Student: How does a small helical binder grip a surface where greasy and aromatic side chains lie among acidic ones? That is the problem posed by this DUF7344 domain-containing protein from Haladaptatus.

The target sequence is MSDDVLLGSGFGIKGEKYDDEAVENRLDTVFEMLADHQRRYVLRYLRETDDGIGSFDDLVKYIVAHDPESGNTERVVIRLYHTTLPKLEAAQFLTYDSGSGTVRYRSNPVVEELLDCVAYVE

The starting 70-residue minibinder is SSPRERREFAEMLLEGMADIIRRREEKLERAIAAGASEDEIEYLRDLLDLARRIYEILREILEELEAEEQ

The two are predicted to dock like this:
């Protein structure tokens, strides 16, 4: 585990009431989104790319290779296209251009913290 | 995700956050002992405070999930 995980996002909770409420609201949303295995693998993959950009096809390959609960490639493709990417995009964790097959990660400090936490235990 | 999946995820996150908190406490202690700048110490305290706050919210989430299973 790299020292980068320990440095976190710098998202403060220095006693400002608004900042505390922002963390609580955002954390509930991120928790619910990350409780799903395929959503975690999508974000994990995109975060590992140099520019936060990946292709739909590469996501499918990554999920099939790394998620033991994924099932076969056809099941991964269907869920990714119809459920996983739409939910992640609606929550603004990424954008997906179905015409090009391009997926772009939208960085979020709370997401970064929870994904780092998952890396310690998964 | 199901209620059981969310509970198991919260438990996993709490375990990971407890370890992150411990490591950040150690890093802050070492930085103070080494005479790090006030800016670096404040940054490390902010990171530690964030991890602690996330931990407490996850505890609350887990308690709510456990109560729902009753």
């Amino acid at each position: 585990m790299s020292d980068d995980v320990l440095l976190g996002s710098g998202f403060g909770i220095k006693g400002e009431k608004y900042d505390d409420e922002a963390v609580e609201n955002r954390l509930d949303t991120v928790f619910e989104m990350l409780a799903d295995h395929q959503r975690r693998y999508v974000l994990r993959y995109l975060r590992e790319t140099d520019d936060g950009i990946g292709s739909f096809d590469d996501l499918v390959k990554y999920i099939v290779a790394h998620d033991p609960e994924s099932g076969n490639t056809e099941r991964v493709v269907i869920r990714l296209y119809h459920t996983t990417l739409p939910k992640l995009e609606a929550a603004q964790f990424l954008t997906y251009d179905s015409g090009s097959g391009t997926v772009r990660y939208r960085s979020n400090p709370v997401v970064e913290e929870l994904l780092d936490c998952v890396a310690y235990v998964e | 995700s199901s209620p059981r999946e969310r509970r198991e995820f919260a438990e996993m996150l709490l375990e990971g956050m407890a370890d992150i908190i411990r490591r950040r406490e150690e890093k802050l202690e070492r930085a103070i002992a080494a005479g790090a700048s006030e800016d670096e110490i404040e940054y490390l305290r902010d990171l530690l405070d964030l991890a602690r706050r996330i931990y407490e919210i996850l505890r609350e989430i887990l308690e709510e999930l456990e109560a729902e299973e009753q």

Tutor: It has to cover the nonpolar patches without stranding charges away from water. Here the binder's two helices lie against target residues including Phe31, Cys117 and Tyr120. All structures and binding effects are computed, not measured, and may be mistaken. Each design mutates the template, meaning the best binder so far.

Student: Does p.Gly16Ala reduce the binder's hold?

Tutor: Yes, the predicted hold is reduced. Gly16, in helix 1, just grazes target Cys117, Tyr120 and Val121, and with alanine no reliable complex emerges. Perhaps the helix sits too close there to admit a methyl group.

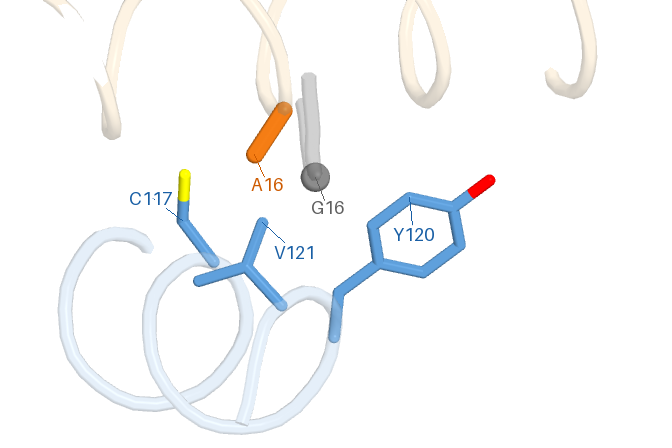
The p.Gly16Ala site beside target Cys117, Tyr120 and Val121, with old side chains gray, new ones orange and target residues blue. The close-ups each come from a single predicted structure, whose polar contacts are dashed; the text follows the consensus of the predictions, so the two can differ.

Student: Tell me if p.Phe9Ala with p.Glu42Val and p.Leu47Tyr compromises binding.

Tutor: Yes, predicted binding is badly compromised. Phe9, in helix 1, nestles among target Phe31, Leu34, Ala35, Arg40 and Val118. In helix 2, Leu47 meets target Leu7, while Glu42 has no regular partner. The variant finds no dependable placement. Losing the ring is a plausible cause, but the mutations come together.

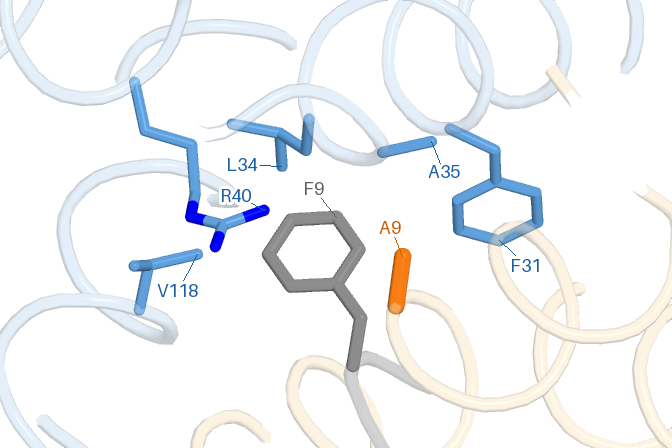
The p.Phe9Ala mutation amid target Phe31, Leu34, Ala35, Arg40 and Val118.

Student: Can p.Phe9Met out-bind the template?

Tutor: No, it is predicted to fall far short, with no convincing bound arrangement. Methionine is hydrophobic too, so the pocket seems to need more than grease, probably a broad, rigid ring beside target Phe31.

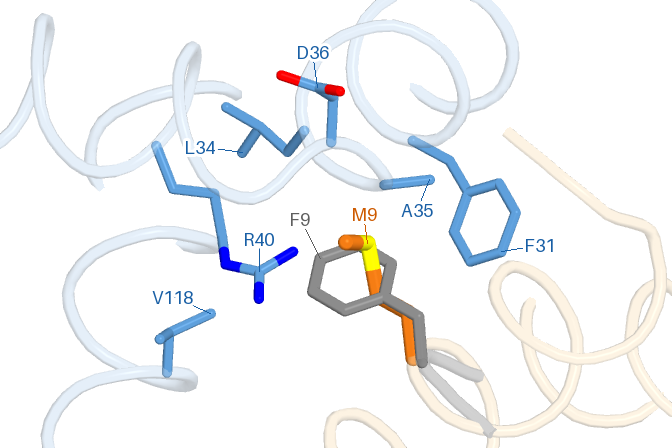
The p.Phe9Met variant laid onto the earlier pose, near target Phe31, Leu34, Arg40 and Val118.

Student: Does p.Leu58Phe give the target a stronger partner?

Tutor: Yes, a stronger one in the prediction, and it becomes the template. Leu58, in helix 2, rests on target Phe31, whereas phenylalanine reaches Leu27 and Leu114. The binder resettles, its Leu13 gaining target Val118 and its Arg24 losing a salt bridge to target Glu113. The larger ring may fill this nonpolar space better.

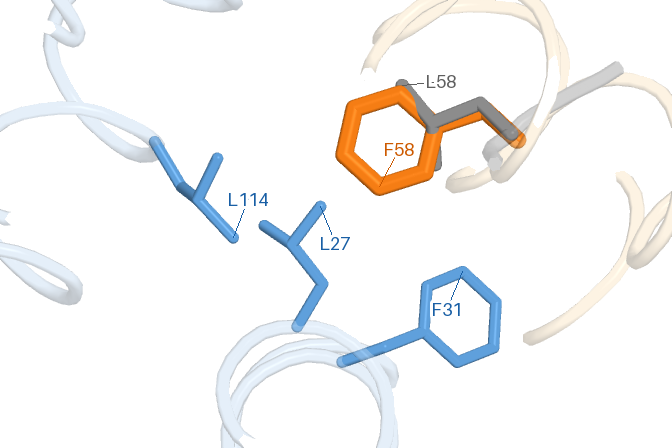
The p.Leu58Phe mutation with target Leu27, Phe31 and Leu114.

Student: After p.Glu5Ala, p.Phe9Leu and p.Phe58Leu, is binding more or less avid?

Tutor: Far less avid, the predictions suggest, and no trustworthy complex forms. Removing Glu5 should ease repulsion from target Asp36 and Glu69, but the design also gives up the pocket ring at position 9 and the ring against target Leu27 and Leu114. Those losses probably outweigh any relief.

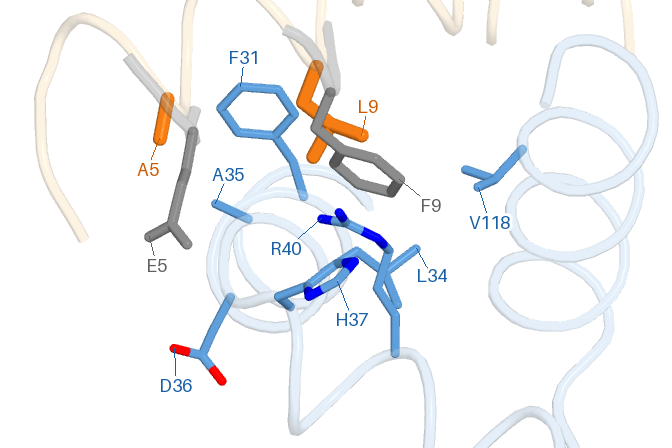
The p.Phe9Leu and p.Glu5Ala mutations near target Phe31, Leu34, Asp36 and Arg40.

Student: What follows from p.Ser1His, p.Leu47Ala and p.Leu50Val?

Tutor: Decline, and a steep predicted one. In the template, Ser1 at the binder's tip touches target Ala35 and Asp36. Leu47 meets target Ile13, and Leu50 meets Phe11, Ile13, Tyr18 and Val23. The variant's placement is uncertain. Shortening both leucines may hollow out helix 2's contact face, though histidine could contribute.

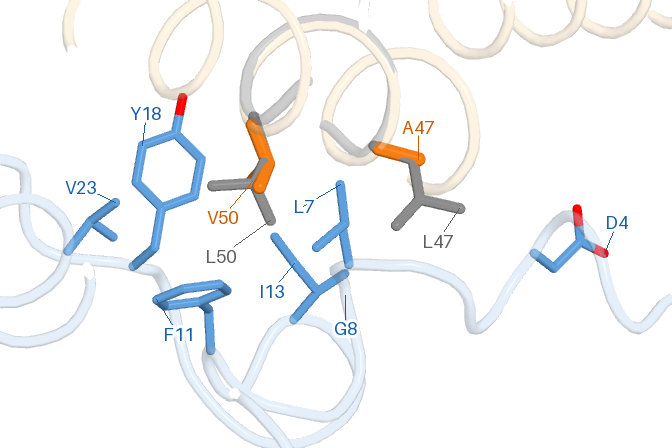
The variant carrying p.Leu50Val and p.Leu47Ala laid onto the earlier pose, near target Phe11, Ile13, Tyr18 and Val23.

Student: Do p.Met17Gln, p.Asp46Asn and p.Arg53Ile together loosen the hold?

Tutor: No, the modelled hold becomes firmer, and all three enter the template. Position 53, in helix 2, trades a salt bridge with target Asp20 for nonpolar contact with Tyr18. Gln17 only brushes target Cys117, where methionine lay against it and Leu7. Asn46 loses aspartate's faint contact with target Ile13 and Tyr18. An exposed salt bridge may be worth less than covering a ring, but no mutation can be credited alone.

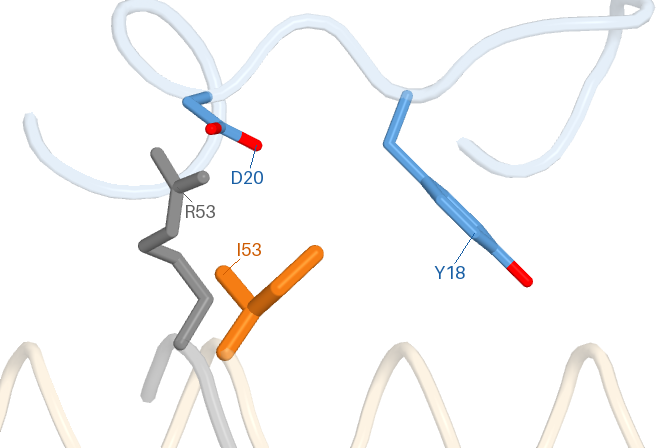
The p.Arg53Ile mutation with target Tyr18 and Asp20.

Student: Do p.Ala10Val, p.Glu15Asn and p.Lys27Arg compromise binding?

Tutor: Yes, severely, by prediction. All lie in helix 1. Val10 meets target Phe31 as alanine does, but position 15 lets go of target Val121, and position 27 loses its light touch on target Asp4. The binder moves, and its tip leaves target Ala35 and Asp36. Branched valine might crowd Phe31, and both valine and asparagine suit helices less well.

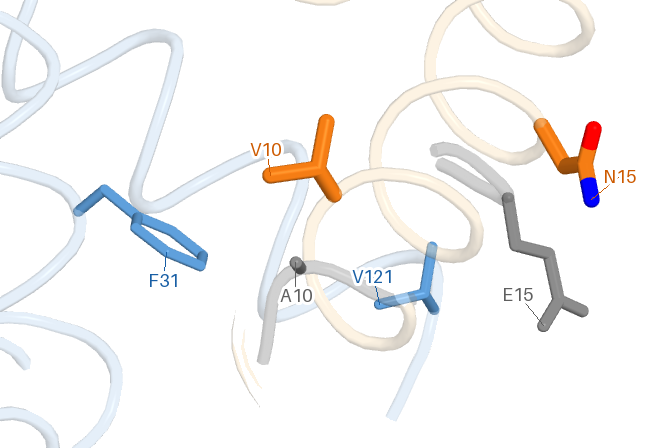
The p.Ala10Val and p.Glu15Asn mutations with target Phe31 and Val121.

Student: Can a design with p.Ala10Ile, p.Ile20Tyr and p.Ile53Tyr out-bind the template?

Tutor: No, it is expected to fall far short, and it has no credible docking position. The original residues meet target Phe31, Cys117 and Tyr18, respectively. Every replacement is bulkier, so crowding is plausible, though I cannot say where.

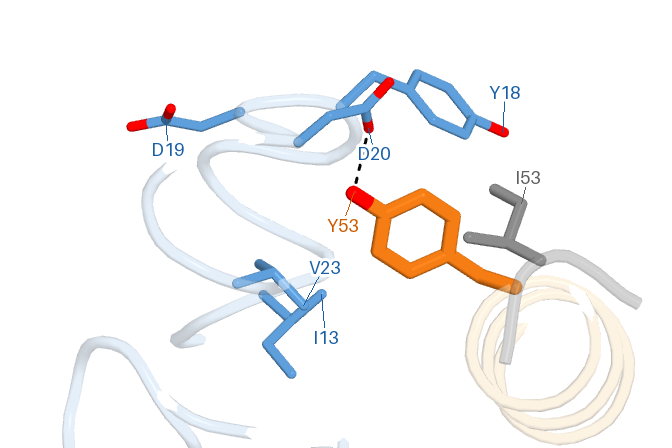
The p.Ile53Tyr mutation near target Ile13, Tyr18, Asp20 and Val23.

Student: Does p.Arg6Asn make a stronger partner?

Tutor: No, a roughly equivalent one in the prediction, so the template stays. Arg6, in helix 1, lies along target Phe31 and Ala35, which the shorter asparagine only skims. That contact apparently adds little.

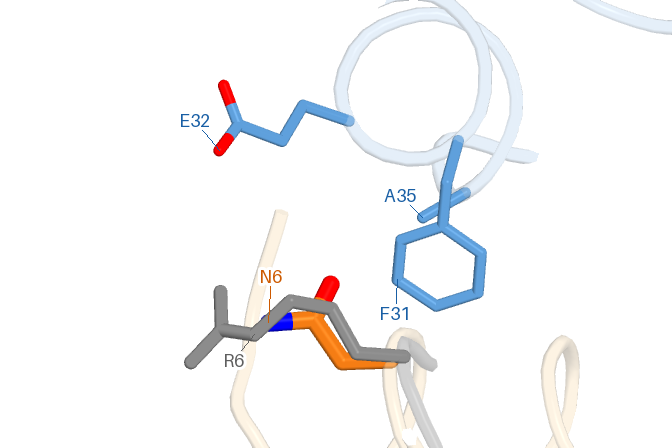
The p.Arg6Asn mutation beside target Phe31, Glu32 and Ala35.

Student: After p.Asp19Glu, does the binder bind more or less avidly?

Tutor: More avidly, according to the prediction, and this is the new template. Asp19, in helix 1, has no lasting partner, but glutamate reaches target Tyr120, as binder Ile20 now does. Binder Ser1 and Arg6 also gain a hydrogen bond and a salt bridge with target Glu32, while Arg4 loses its bridge to target Glu69. The charge is unchanged, so extra reach and glutamate's greater liking for helices are likely explanations.

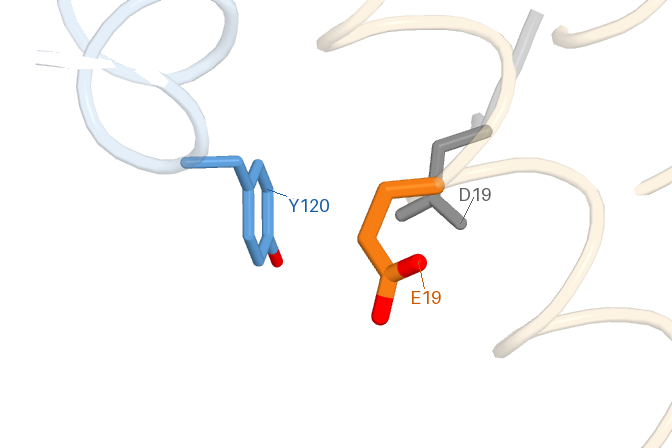
The p.Asp19Glu mutation beside target Tyr120.

Student: Describe the consequence of p.Leu50Phe.

Tutor: Decline, as computed. Leu50 now touches target Ile13, and phenylalanine adds Leu7, Phe11 and Tyr18. However, the binder's distant links to target Glu32 disappear. The ring may nudge the binder out of its best fit, so wider local contact need not help.

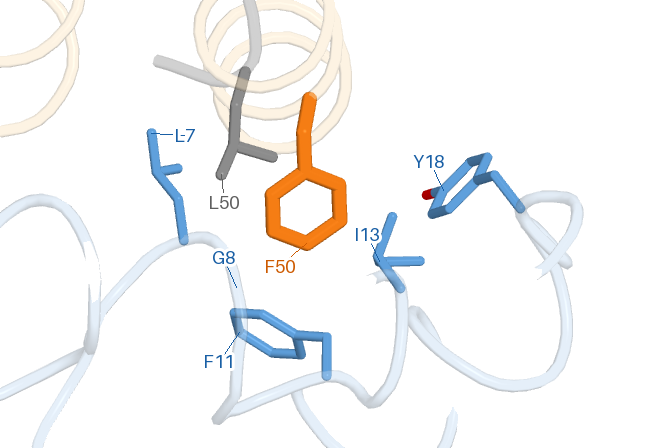
The p.Leu50Phe mutation among target Leu7, Phe11, Ile13 and Tyr18.

Student: Do p.Arg23Phe, p.Tyr43Asp and p.Phe58Leu reduce the hold?

Tutor: Yes, the predicted hold is greatly reduced. Position 23, in helix 1, leaves target Tyr120 for Leu6 and Leu7. Position 43, previously unengaged, meets target Lys14 and hydrogen-bonds to the Gly15 backbone. Position 58 swaps target Phe11 and Leu114 for Leu27. The binder is repositioned and loses its Glu32 links, and the new contacts apparently fail to compensate.

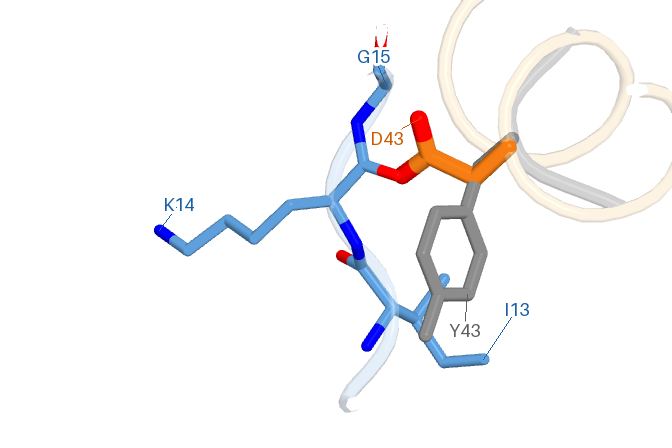
The p.Tyr43Asp mutation near target Ile13, Lys14 and Gly15, with the old binder laid onto the new pose.

Student: Tell me if p.Arg23Phe alone compromises binding.

Tutor: Yes, predicted binding suffers, though less. Arginine lies against target Tyr120, whereas phenylalanine finds no consistent partner, and the Glu32 links go again. A long, flexible, positive side chain may suit that tyrosine better than a stiff ring does.

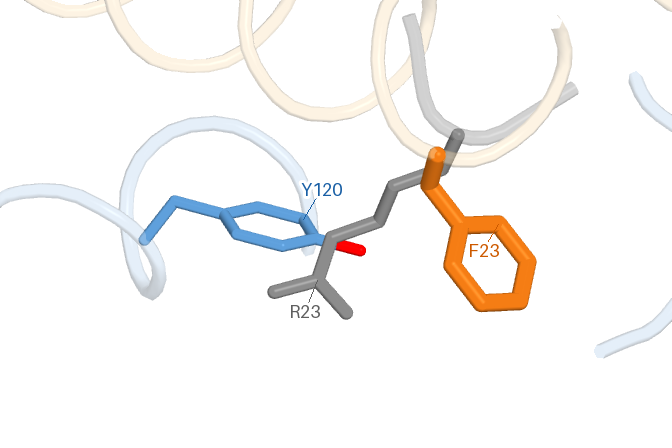
The p.Arg23Phe mutation beside target Tyr120.

Student: Can p.Phe9Ile with p.Arg23Gln and p.Leu50Met out-bind the template?

Tutor: No, it falls far short in the prediction, with no well-defined complex. It alters the ring in the target's Phe31 pocket, the arginine on Tyr120 and the leucine on Ile13. Blame cannot be divided, but the result fits every other replacement of Phe9.

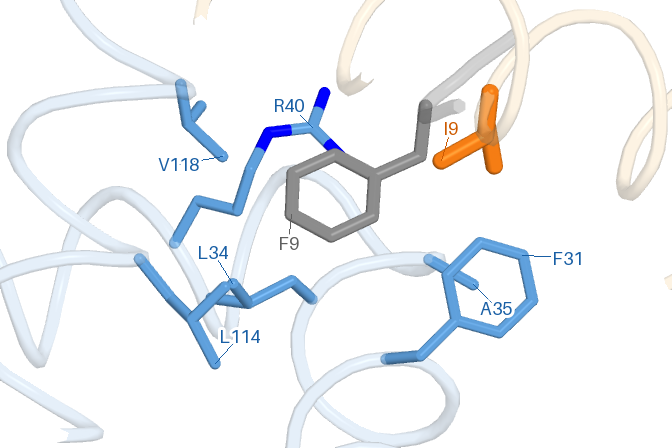
The p.Phe9Ile mutation amid target Phe31, Leu34, Arg40, Leu114 and Val118.

Student: Does p.Ile61Lys give the target a stronger partner?

Tutor: No, a comparable one by prediction, and it is not adopted. Ile61, in helix 2, touches target Leu27 and Phe31. Lysine keeps Phe31, presumably through its carbon chain, and exchanges Leu27 for a salt bridge with Asp28. The trade seems even.

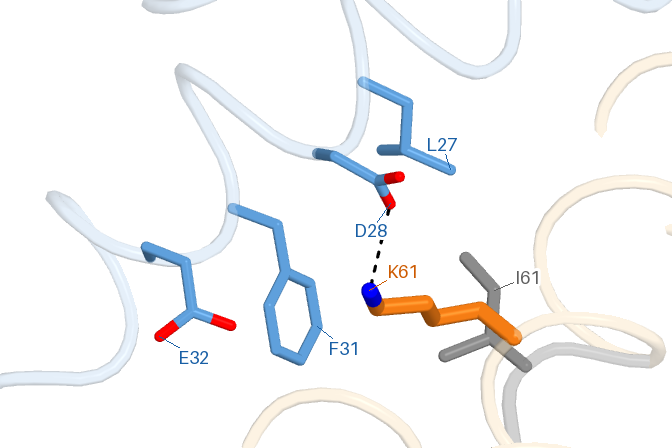
The p.Ile61Lys mutation with target Leu27, Asp28 and Phe31.

Student: After p.Ile57Gly, is binding more or less avid?

Tutor: Less avid, the model suggests. Either residue only grazes target Leu27, so direct contact explains little. Glycine may loosen helix 2, and the binder does shift, with its Phe9 losing target Leu114.

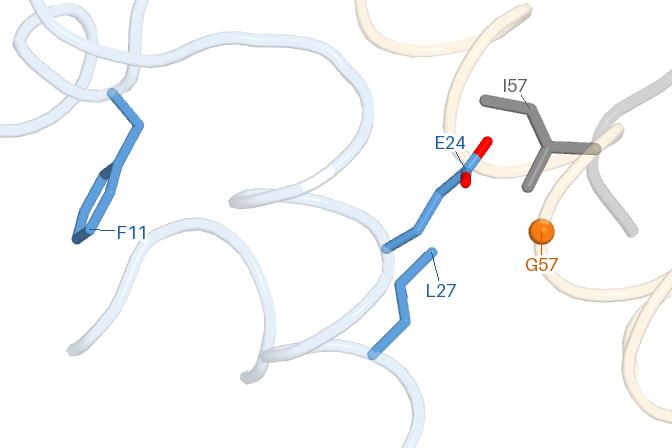
The p.Ile57Gly mutation near target Phe11, Glu24 and Leu27.

Student: Which design is best overall?

Tutor: The one carrying p.Met17Gln, p.Asp19Glu, p.Asp46Asn, p.Arg53Ile and p.Leu58Phe. It is predicted to bind far better than the start, with a confidently modelled interface.

Its sequence is SSPRERREFAEMLLEGQAEIIRRREEKLERAIAAGASEDEIEYLRNLLDLARIIYEIFREILEELEAEEQ

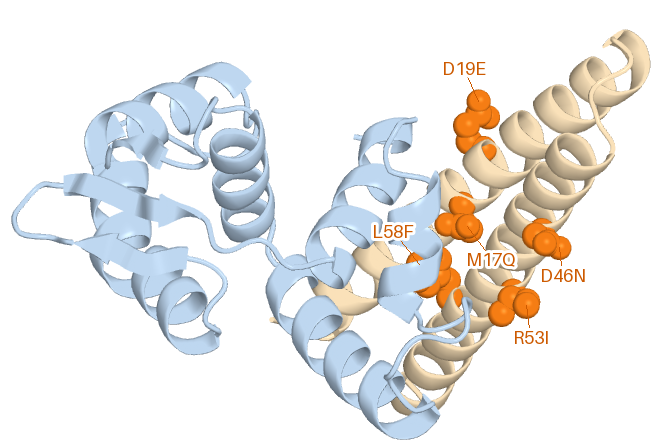
The final complex, with the target pale blue, the binder pale orange and side chains that differ from the start as orange spheres.

Student: So what does this target want from a binder?

Tutor: The predictions favor a nonpolar core with two aromatic anchors: binder Phe9 in the pocket by target Phe31 and Val118, and binder Phe58 against target Phe11 and Leu114. Binder Leu13 and Ile20 cover target Cys117, while Leu50 and Ile53 cover target Ile13. At the rim, they favor long, charged side chains, Glu19 and Arg23, against target Tyr120. They also favor keeping glycine at binder position 16 and, less certainly, alanine at 10. Positions 6 and 61 tolerate the polar replacements tried. They argue against replacing Phe9, putting phenylalanine at 23 or 50, or putting glycine at 57.